# Substitutions in a minibinder against an Alteromonas HPr domain-containing protein

The target was an HPr domain-containing protein from Alteromonas, possibly one domain of a longer chain. The modelled site was a mostly helical surface with adjoining loops.

Target sequence: MIEYCKMPALLIEPLRRNILAKTPRIHMRNAYQLQYIAKSANLNLSLKNTRTERNANLTDVFELMLLGVRPNDMLELKVHIDDGQEHSKPVDDVIADVEQVLMTP

Starting binder, 71 residues: SDEEFERIAELLREGRIREARRALRRLARRGPEEVFEELFRRVEAGFNEREIRRAARVLSRIFNWFFYGSQ

Predicted complex (target, then binder):
Amino acid sequence: MIEYCKMPALLIEPLRRNILAKTPRIHMRNAYQLQYIAKSANLNLSLKNTRTERNANLTDVFELMLLGVRPNDMLELKVHIDDGQEHSKPVDDVIADVEQVLMTP
Amino acid sequence: SDEEFERIAELLREGRIREARRALRRLARRGPEEVFEELFRRVEAGFNEREIRRAARVLSRIFNWFFYGSQ
């Protein structure tokens, strides 16, 4: 059997989504909602506030609050997918849930 | 209850986690989210950046105990 040249392994890059924040700030209640979304989906999610350059894992409520989010800040959501990771929910639905929290005034 | 928040903030600065947790349990009976938020606001305003990061890690552990630790 003749094998073709082996394709290079594709690097798994995080999925990225830019989110324009509408929330006045991240406070305990909406940070807790974000934590719940990440934990229930069993996904490794992080947010970066492009203005403050701060990063937060969604499973850490106080890191989320330290992002310094203001209305109309551009946030970068990253979904980190590891090989062999099982997902309990489609990634696009999880991203939509996160967007809904951050875009609620 | 300014005195209670200041006491808990100092316990966090000193790394006295068990005492901070007990004081937070007493204070948080009426509205745990608002209590954690006010405490964090005081920490953020009064601590230097290294102290804030340490306090945030401790508060995250206490928070998880409050909302997940009796599962």

All structures and binding outcomes here were computed, not measured. Below, target residues are always labelled as such, and all others belong to the binder.

## Step 1: glutamate 44 to glycine, leucine 59 to glycine

The starting design, the current lead at this point, had no reliable pose, so Glu44 (helix 3) and Leu59 (helix 4) had no assignable partners. The model indicated impaired binding. The pose stayed uncertain, and the flexible glycines may have destabilised the helices.

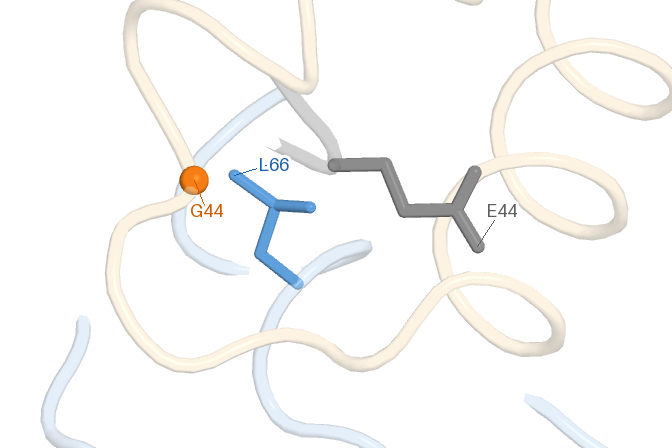
Glutamate 44 to glycine near target Leu66, with the old binder overlaid on the new pose (old side chain gray, new orange, target blue). Here and below, any dashes link polar atoms that lie close in one sampled model; the discussion ignores those that don't recur across predictions.

## Step 2: glutamate 33 to aspartate, asparagine 64 to arginine

Glu33 (helix 3) and Asn64 (helix 4) likewise lacked defined contacts. Predicted binding deteriorated, and no dependable pose emerged to explain why.

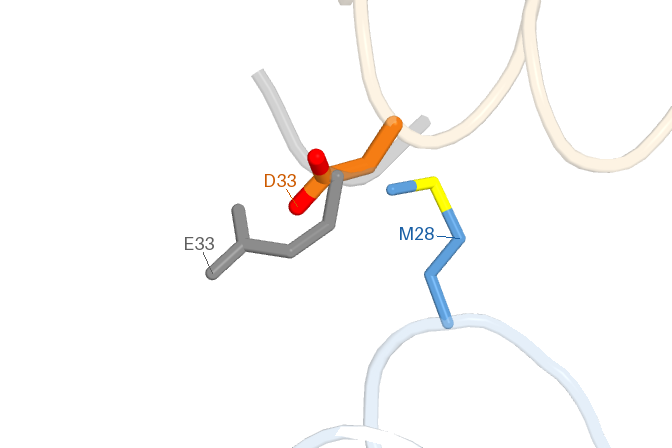
Glutamate 33 to aspartate, with target Met28.

## Step 3: alanine 56 to valine, leucine 59 to tyrosine

Neither helix 4 residue had a known partner. When both were enlarged, modelled binding weakened. The binder's placement stayed unresolved, as did the cause.

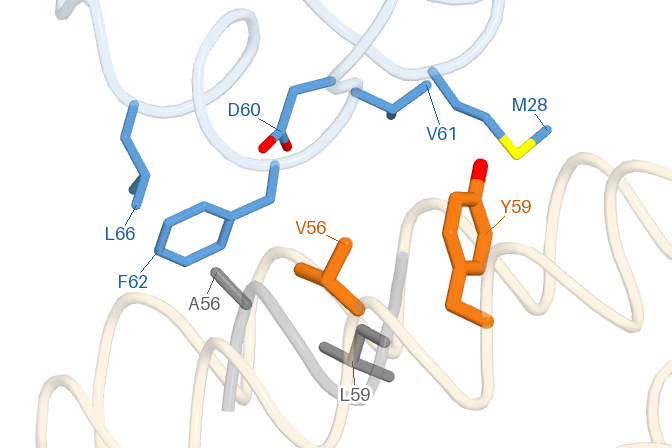
Alanine 56 to valine and leucine 59 to tyrosine, with target Met28, Phe62 and Leu66.

## Step 4: glutamate 33 to aspartate, phenylalanine 40 to leucine

Both residues lay in helix 3, without established contacts. The prediction suggested no real difference in affinity. These conservative substitutions left the pose uncertain and were not kept.

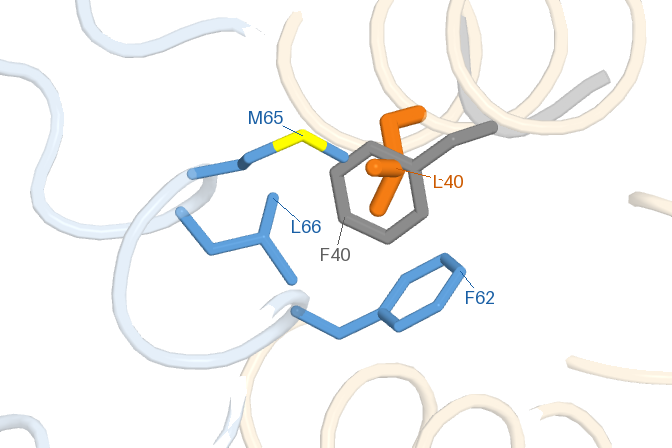
Phenylalanine 40 to leucine, with target Phe62, Met65 and Leu66.

## Step 5: alanine 56 to tyrosine, tyrosine 68 to phenylalanine

Ala56 and Tyr68, in helix 4, had no defined contacts. The model returned poorer binding, again with no trustworthy pose to interpret.

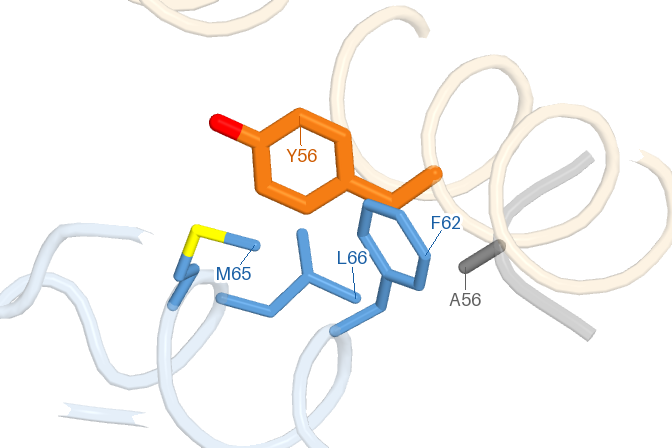
Alanine 56 to tyrosine, with target Phe62, Met65 and Leu66.

## Step 6: glutamate 33 to valine, phenylalanine 67 to methionine

Neither Glu33 nor Phe67 (helix 4) could be placed against the target. Predicted binding improved greatly, and this became the current lead. In the now well-defined pose, Val33 rested against target Met28 and Tyr32, and Met67 against target Tyr32. Valine probably suited this nonpolar patch better than a carboxylate, and flexible methionine may have adapted to the ring, though their contributions were not separated.

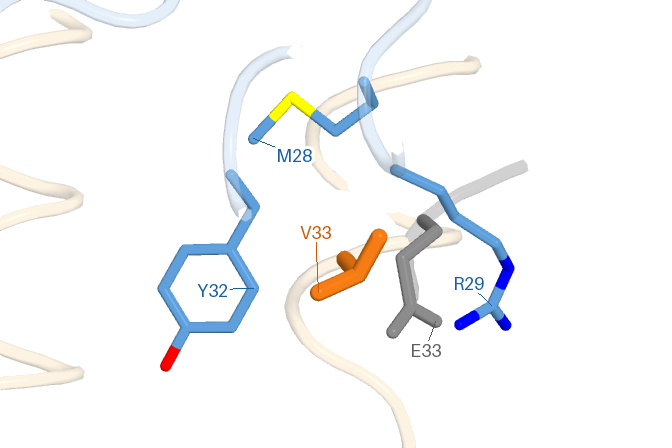
Glutamate 33 to valine, with target Met28, Arg29 and Tyr32.

## Step 7: glutamate 37 to glutamine, methionine 67 to asparagine

Glu37 (helix 3) touched target Met28 and hydrogen-bonded to its backbone, while Met67 met target Tyr32. With both amides introduced, computed binding weakened. They kept those neighbours, but the backbone bond vanished. Ser60 switched its hydrogen bond from target Asp60 to the backbone of target Phe62, a residue Ala56 now contacted more closely. The lost bond at 37 or added polarity at 67 may have been responsible.

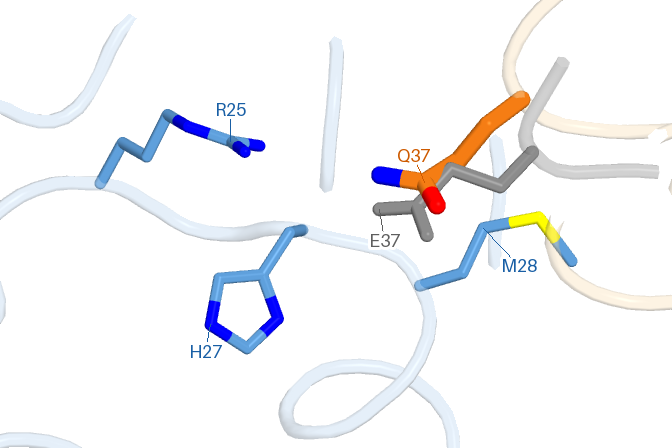
Glutamate 37 to glutamine, with target Arg25, His27 and Met28.

## Step 8: phenylalanine 40 to tyrosine, glutamate 44 to alanine

Phe40 nestled among target Phe62, Met65 and Leu66, and Glu44 grazed the last of these. The prediction pointed to a large loss of affinity. No reliable pose remained, perhaps because a hydroxyl was costly to bury in that hydrophobic patch.

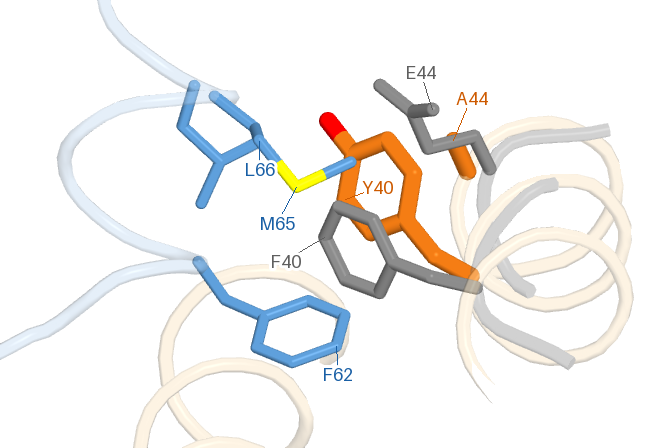
Phenylalanine 40 to tyrosine and glutamate 44 to alanine, with target Phe62, Met65 and Leu66.

## Step 9: phenylalanine 40 to tyrosine, glutamate 49 to alanine

Phe40 occupied the same patch, and Glu49 (helix 4) formed a salt bridge with target Arg54. The model indicated severely impaired binding, with no settled pose. Tyrosine was again a suspect, although removing the bridge could have contributed.

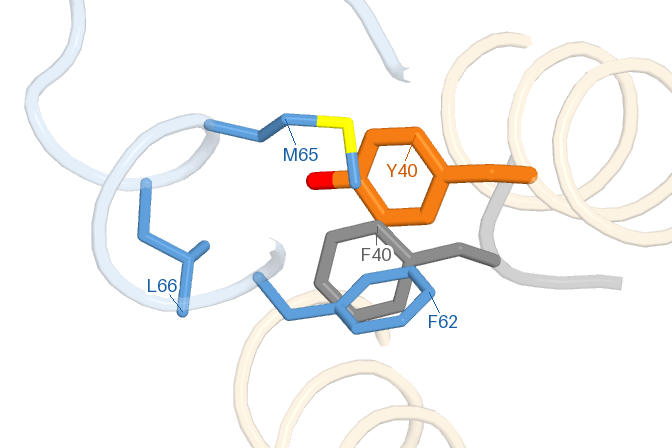
Phenylalanine 40 to tyrosine, with target Phe62, Met65 and Leu66.

## Step 10: phenylalanine 40 to tyrosine, alanine 56 to arginine

Ala56 lightly brushed target Phe62 and Leu66, within the patch held by Phe40. Modelled binding deteriorated. Arg56 lay against both, while Tyr40 kept target Phe62 and Met65 but lost Leu66. Phe36 parted from target Phe62, and Ser60 from target Asp60, suggesting that the added bulk disturbed neighbouring contacts.

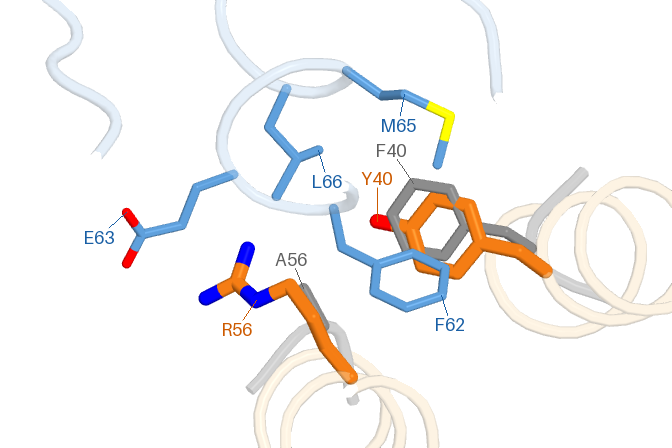
Phenylalanine 40 to tyrosine and alanine 56 to arginine, with target Phe62, Met65 and Leu66.

## Step 11: phenylalanine 36 to isoleucine, phenylalanine 40 to alanine

Phe36 contacted target Met28 and Phe62, one turn from Phe40 and its patch. When both rings were removed, predicted binding weakened. Ile36 kept its partners, but Ala40 only skimmed target Met65 and Leu66. The binder shifted, bringing Val43 onto target Leu66 but breaking contacts with target Gln35, Asp60 and Val61. Arg41 also approached target Arg25, probably adding repulsion to the lost packing.

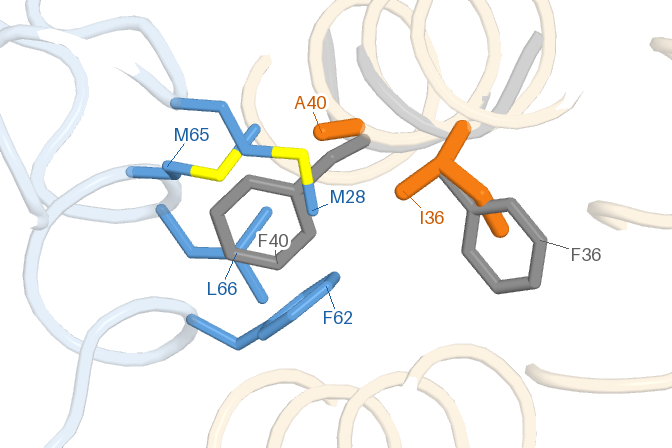
Phenylalanine 36 to isoleucine and phenylalanine 40 to alanine near target Met28, Phe62, Met65 and Leu66, with the old binder overlaid on the new pose.

## Step 12: glutamate 44 to phenylalanine, alanine 56 to tyrosine

Both residues just reached target Leu66, and Ala56 also target Phe62. Expected affinity fell sharply. The pose became indeterminate, possibly because there was too little room for the rings.

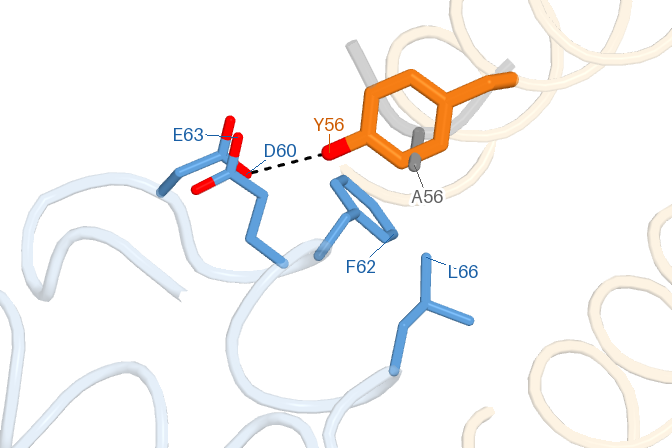
Alanine 56 to tyrosine, with target Asp60, Phe62, Glu63 and Leu66.

## Step 13: serine 60 to asparagine, serine 70 to glutamate

Ser60 (helix 4) hydrogen-bonded to target Asp60, while Ser70, in a loop, had no persistent partner. The model indicated improved binding, making this the current lead. Asn60 lay against target Asp60 and Phe62, and Glu70 formed a salt bridge with target Lys39. Either the fuller packing or the new charge pair could explain the gain.

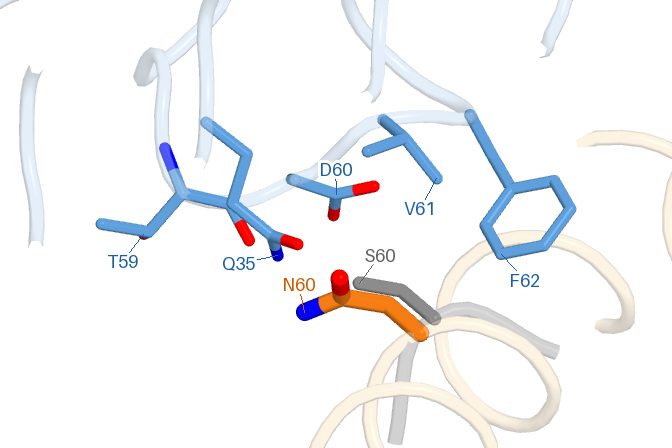
Serine 60 to asparagine, with target Asp60, Val61 and Phe62.

## Step 14: glutamate 49 to alanine, arginine 53 to serine

Glu49 now only grazed target Arg54, and Arg53 (helix 4) made no lasting contact. Predicted binding remained comparable, and the current lead stood. Neither new residue engaged the target, suggesting that both positions were peripheral.

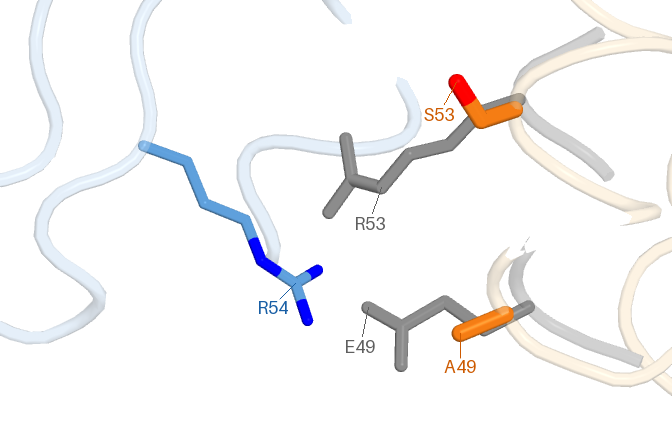
Glutamate 49 to alanine and arginine 53 to serine, with target Arg54.

## Step 15: glutamate 37 to aspartate, alanine 56 to aspartate

Glu37 bonded to the backbone of target Met28, and Ala56 bordered target Phe62 and Leu66. With two aspartates introduced, modelled binding weakened greatly and no clear pose survived. Asp37 may have been too short for the bond, or Asp56 too polar for its surroundings.

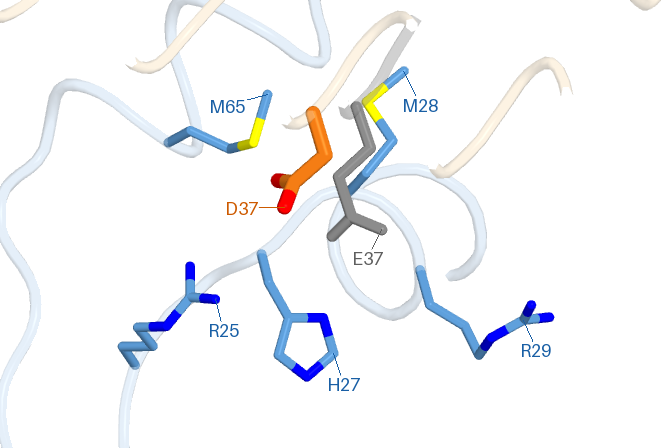
Glutamate 37 to aspartate, with target Arg25, His27 and Met28.

## Step 16: valine 43 to isoleucine, leucine 59 to phenylalanine

Val43 (helix 3) had no consistent partner, and Leu59 touched target Phe62. The prediction was a large gain in affinity, and the variant became the current lead. Ile43 reached target Phe62, while Phe59 spanned target Met28, Phe62 and Met65. Ile52 and Ala56 also closed onto target Phe62, and Glu37 gained a salt bridge with target Arg25. Fuller hydrophobic burial probably outweighed the contacts given up by Val33, Phe36 and Asn60.

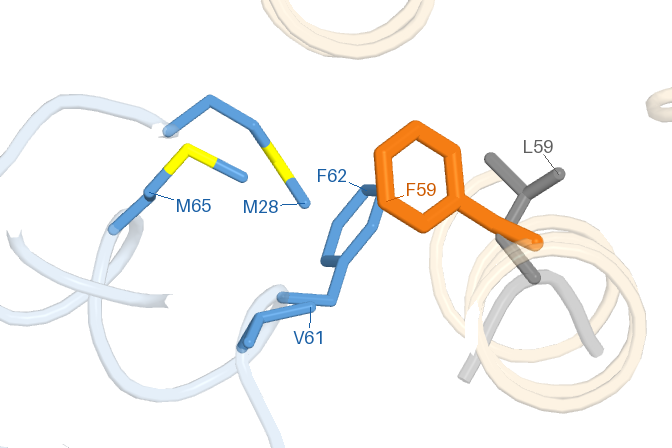
Leucine 59 to phenylalanine, with target Met28, Val61, Phe62 and Met65.

## Step 17: phenylalanine 40 to histidine, methionine 67 to valine

Phe40 still covered target Phe62, Met65 and Leu66, and Met67 met target Tyr32. The model returned far poorer binding and no dependable pose. Histidine was plausibly too polar, and valine is both shorter than methionine and less favourable in helices.

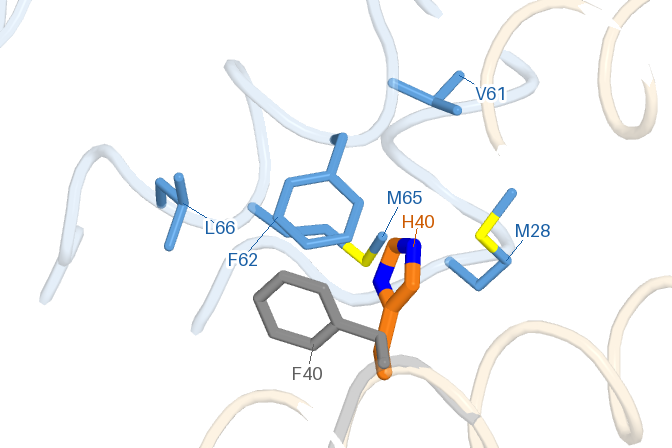
Phenylalanine 40 to histidine near target Phe62, Met65 and Leu66, with the variant overlaid on the earlier pose.

## Step 18: alanine 56 to lysine, tyrosine 68 to serine

Ala56 touched target Phe62. Tyr68 lay along target Tyr32, Gln35 and Lys39, hydrogen-bonding to the glutamine. Computed binding deteriorated. Lys56 kept target Phe62 and formed a salt bridge with target Glu63, but Ser68 disengaged and Glu70 lost its bridge to target Lys39. The new charge pair apparently could not repay those losses.

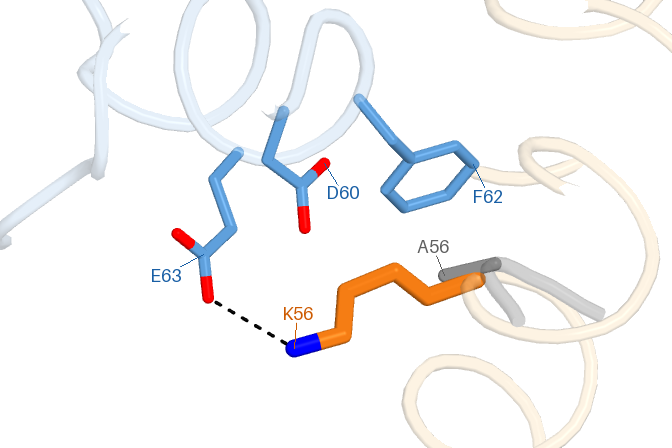
Alanine 56 to lysine, with target Asp60, Phe62 and Glu63.

## Step 19: phenylalanine 36 to valine, glutamate 70 to glutamine

Phe36 rested on target Met28, and Glu70 paired with target Lys39. When both were replaced, predicted binding weakened sharply and the pose became unreliable. Reduced packing, the missing charge or both may have been responsible.

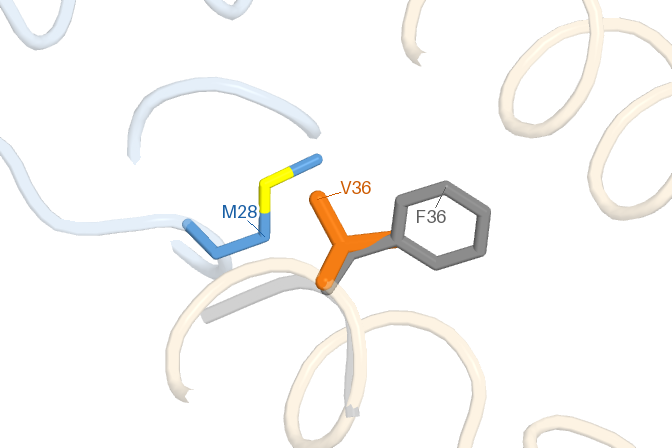
Phenylalanine 36 to valine near target Met28, with the variant overlaid on the earlier pose.

## The resulting design

The best predicted design came from step 16 and carried Val33, Ile43, Phe59, Asn60, Met67 and Glu70.

Final sequence: SDEEFERIAELLREGRIREARRALRRLARRGPVEVFEELFRRIEAGFNEREIRRAARVFNRIFNWFMYGEQ

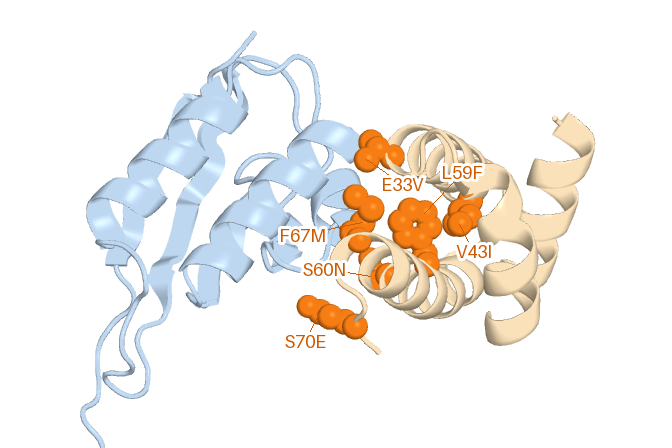
The final complex, with the target pale blue, the binder pale orange and side chains that differ from the start as orange spheres.

## What the predictions favoured

The predictions favoured hydrophobic coverage of target Met28, Phe62, Met65 and Leu66, with phenylalanines at binder positions 36, 40 and 59, isoleucines at 43 and 52, and a small alanine at 56. Nonpolar Val33 added to the cover on target Met28, while Phe63, Met67 and Tyr68 gathered on target Tyr32.

Around this core they favoured complementary polar groups. Glu34, Glu37 and Glu70 paired with target Arg29, Arg25 and Lys39, respectively. Asn60 hydrogen-bonded to target Asp60 and the target Phe62 backbone, and Asn64 and Tyr68 to target Gln35.

They disfavoured designs with tyrosine, histidine or alanine at 40, larger or charged residues at 56, glycines in the helices, smaller side chains at 36, 67 or 68, or replacements for Glu37 and Glu70. Because every substitution came paired with another, these single-position preferences remained inferences.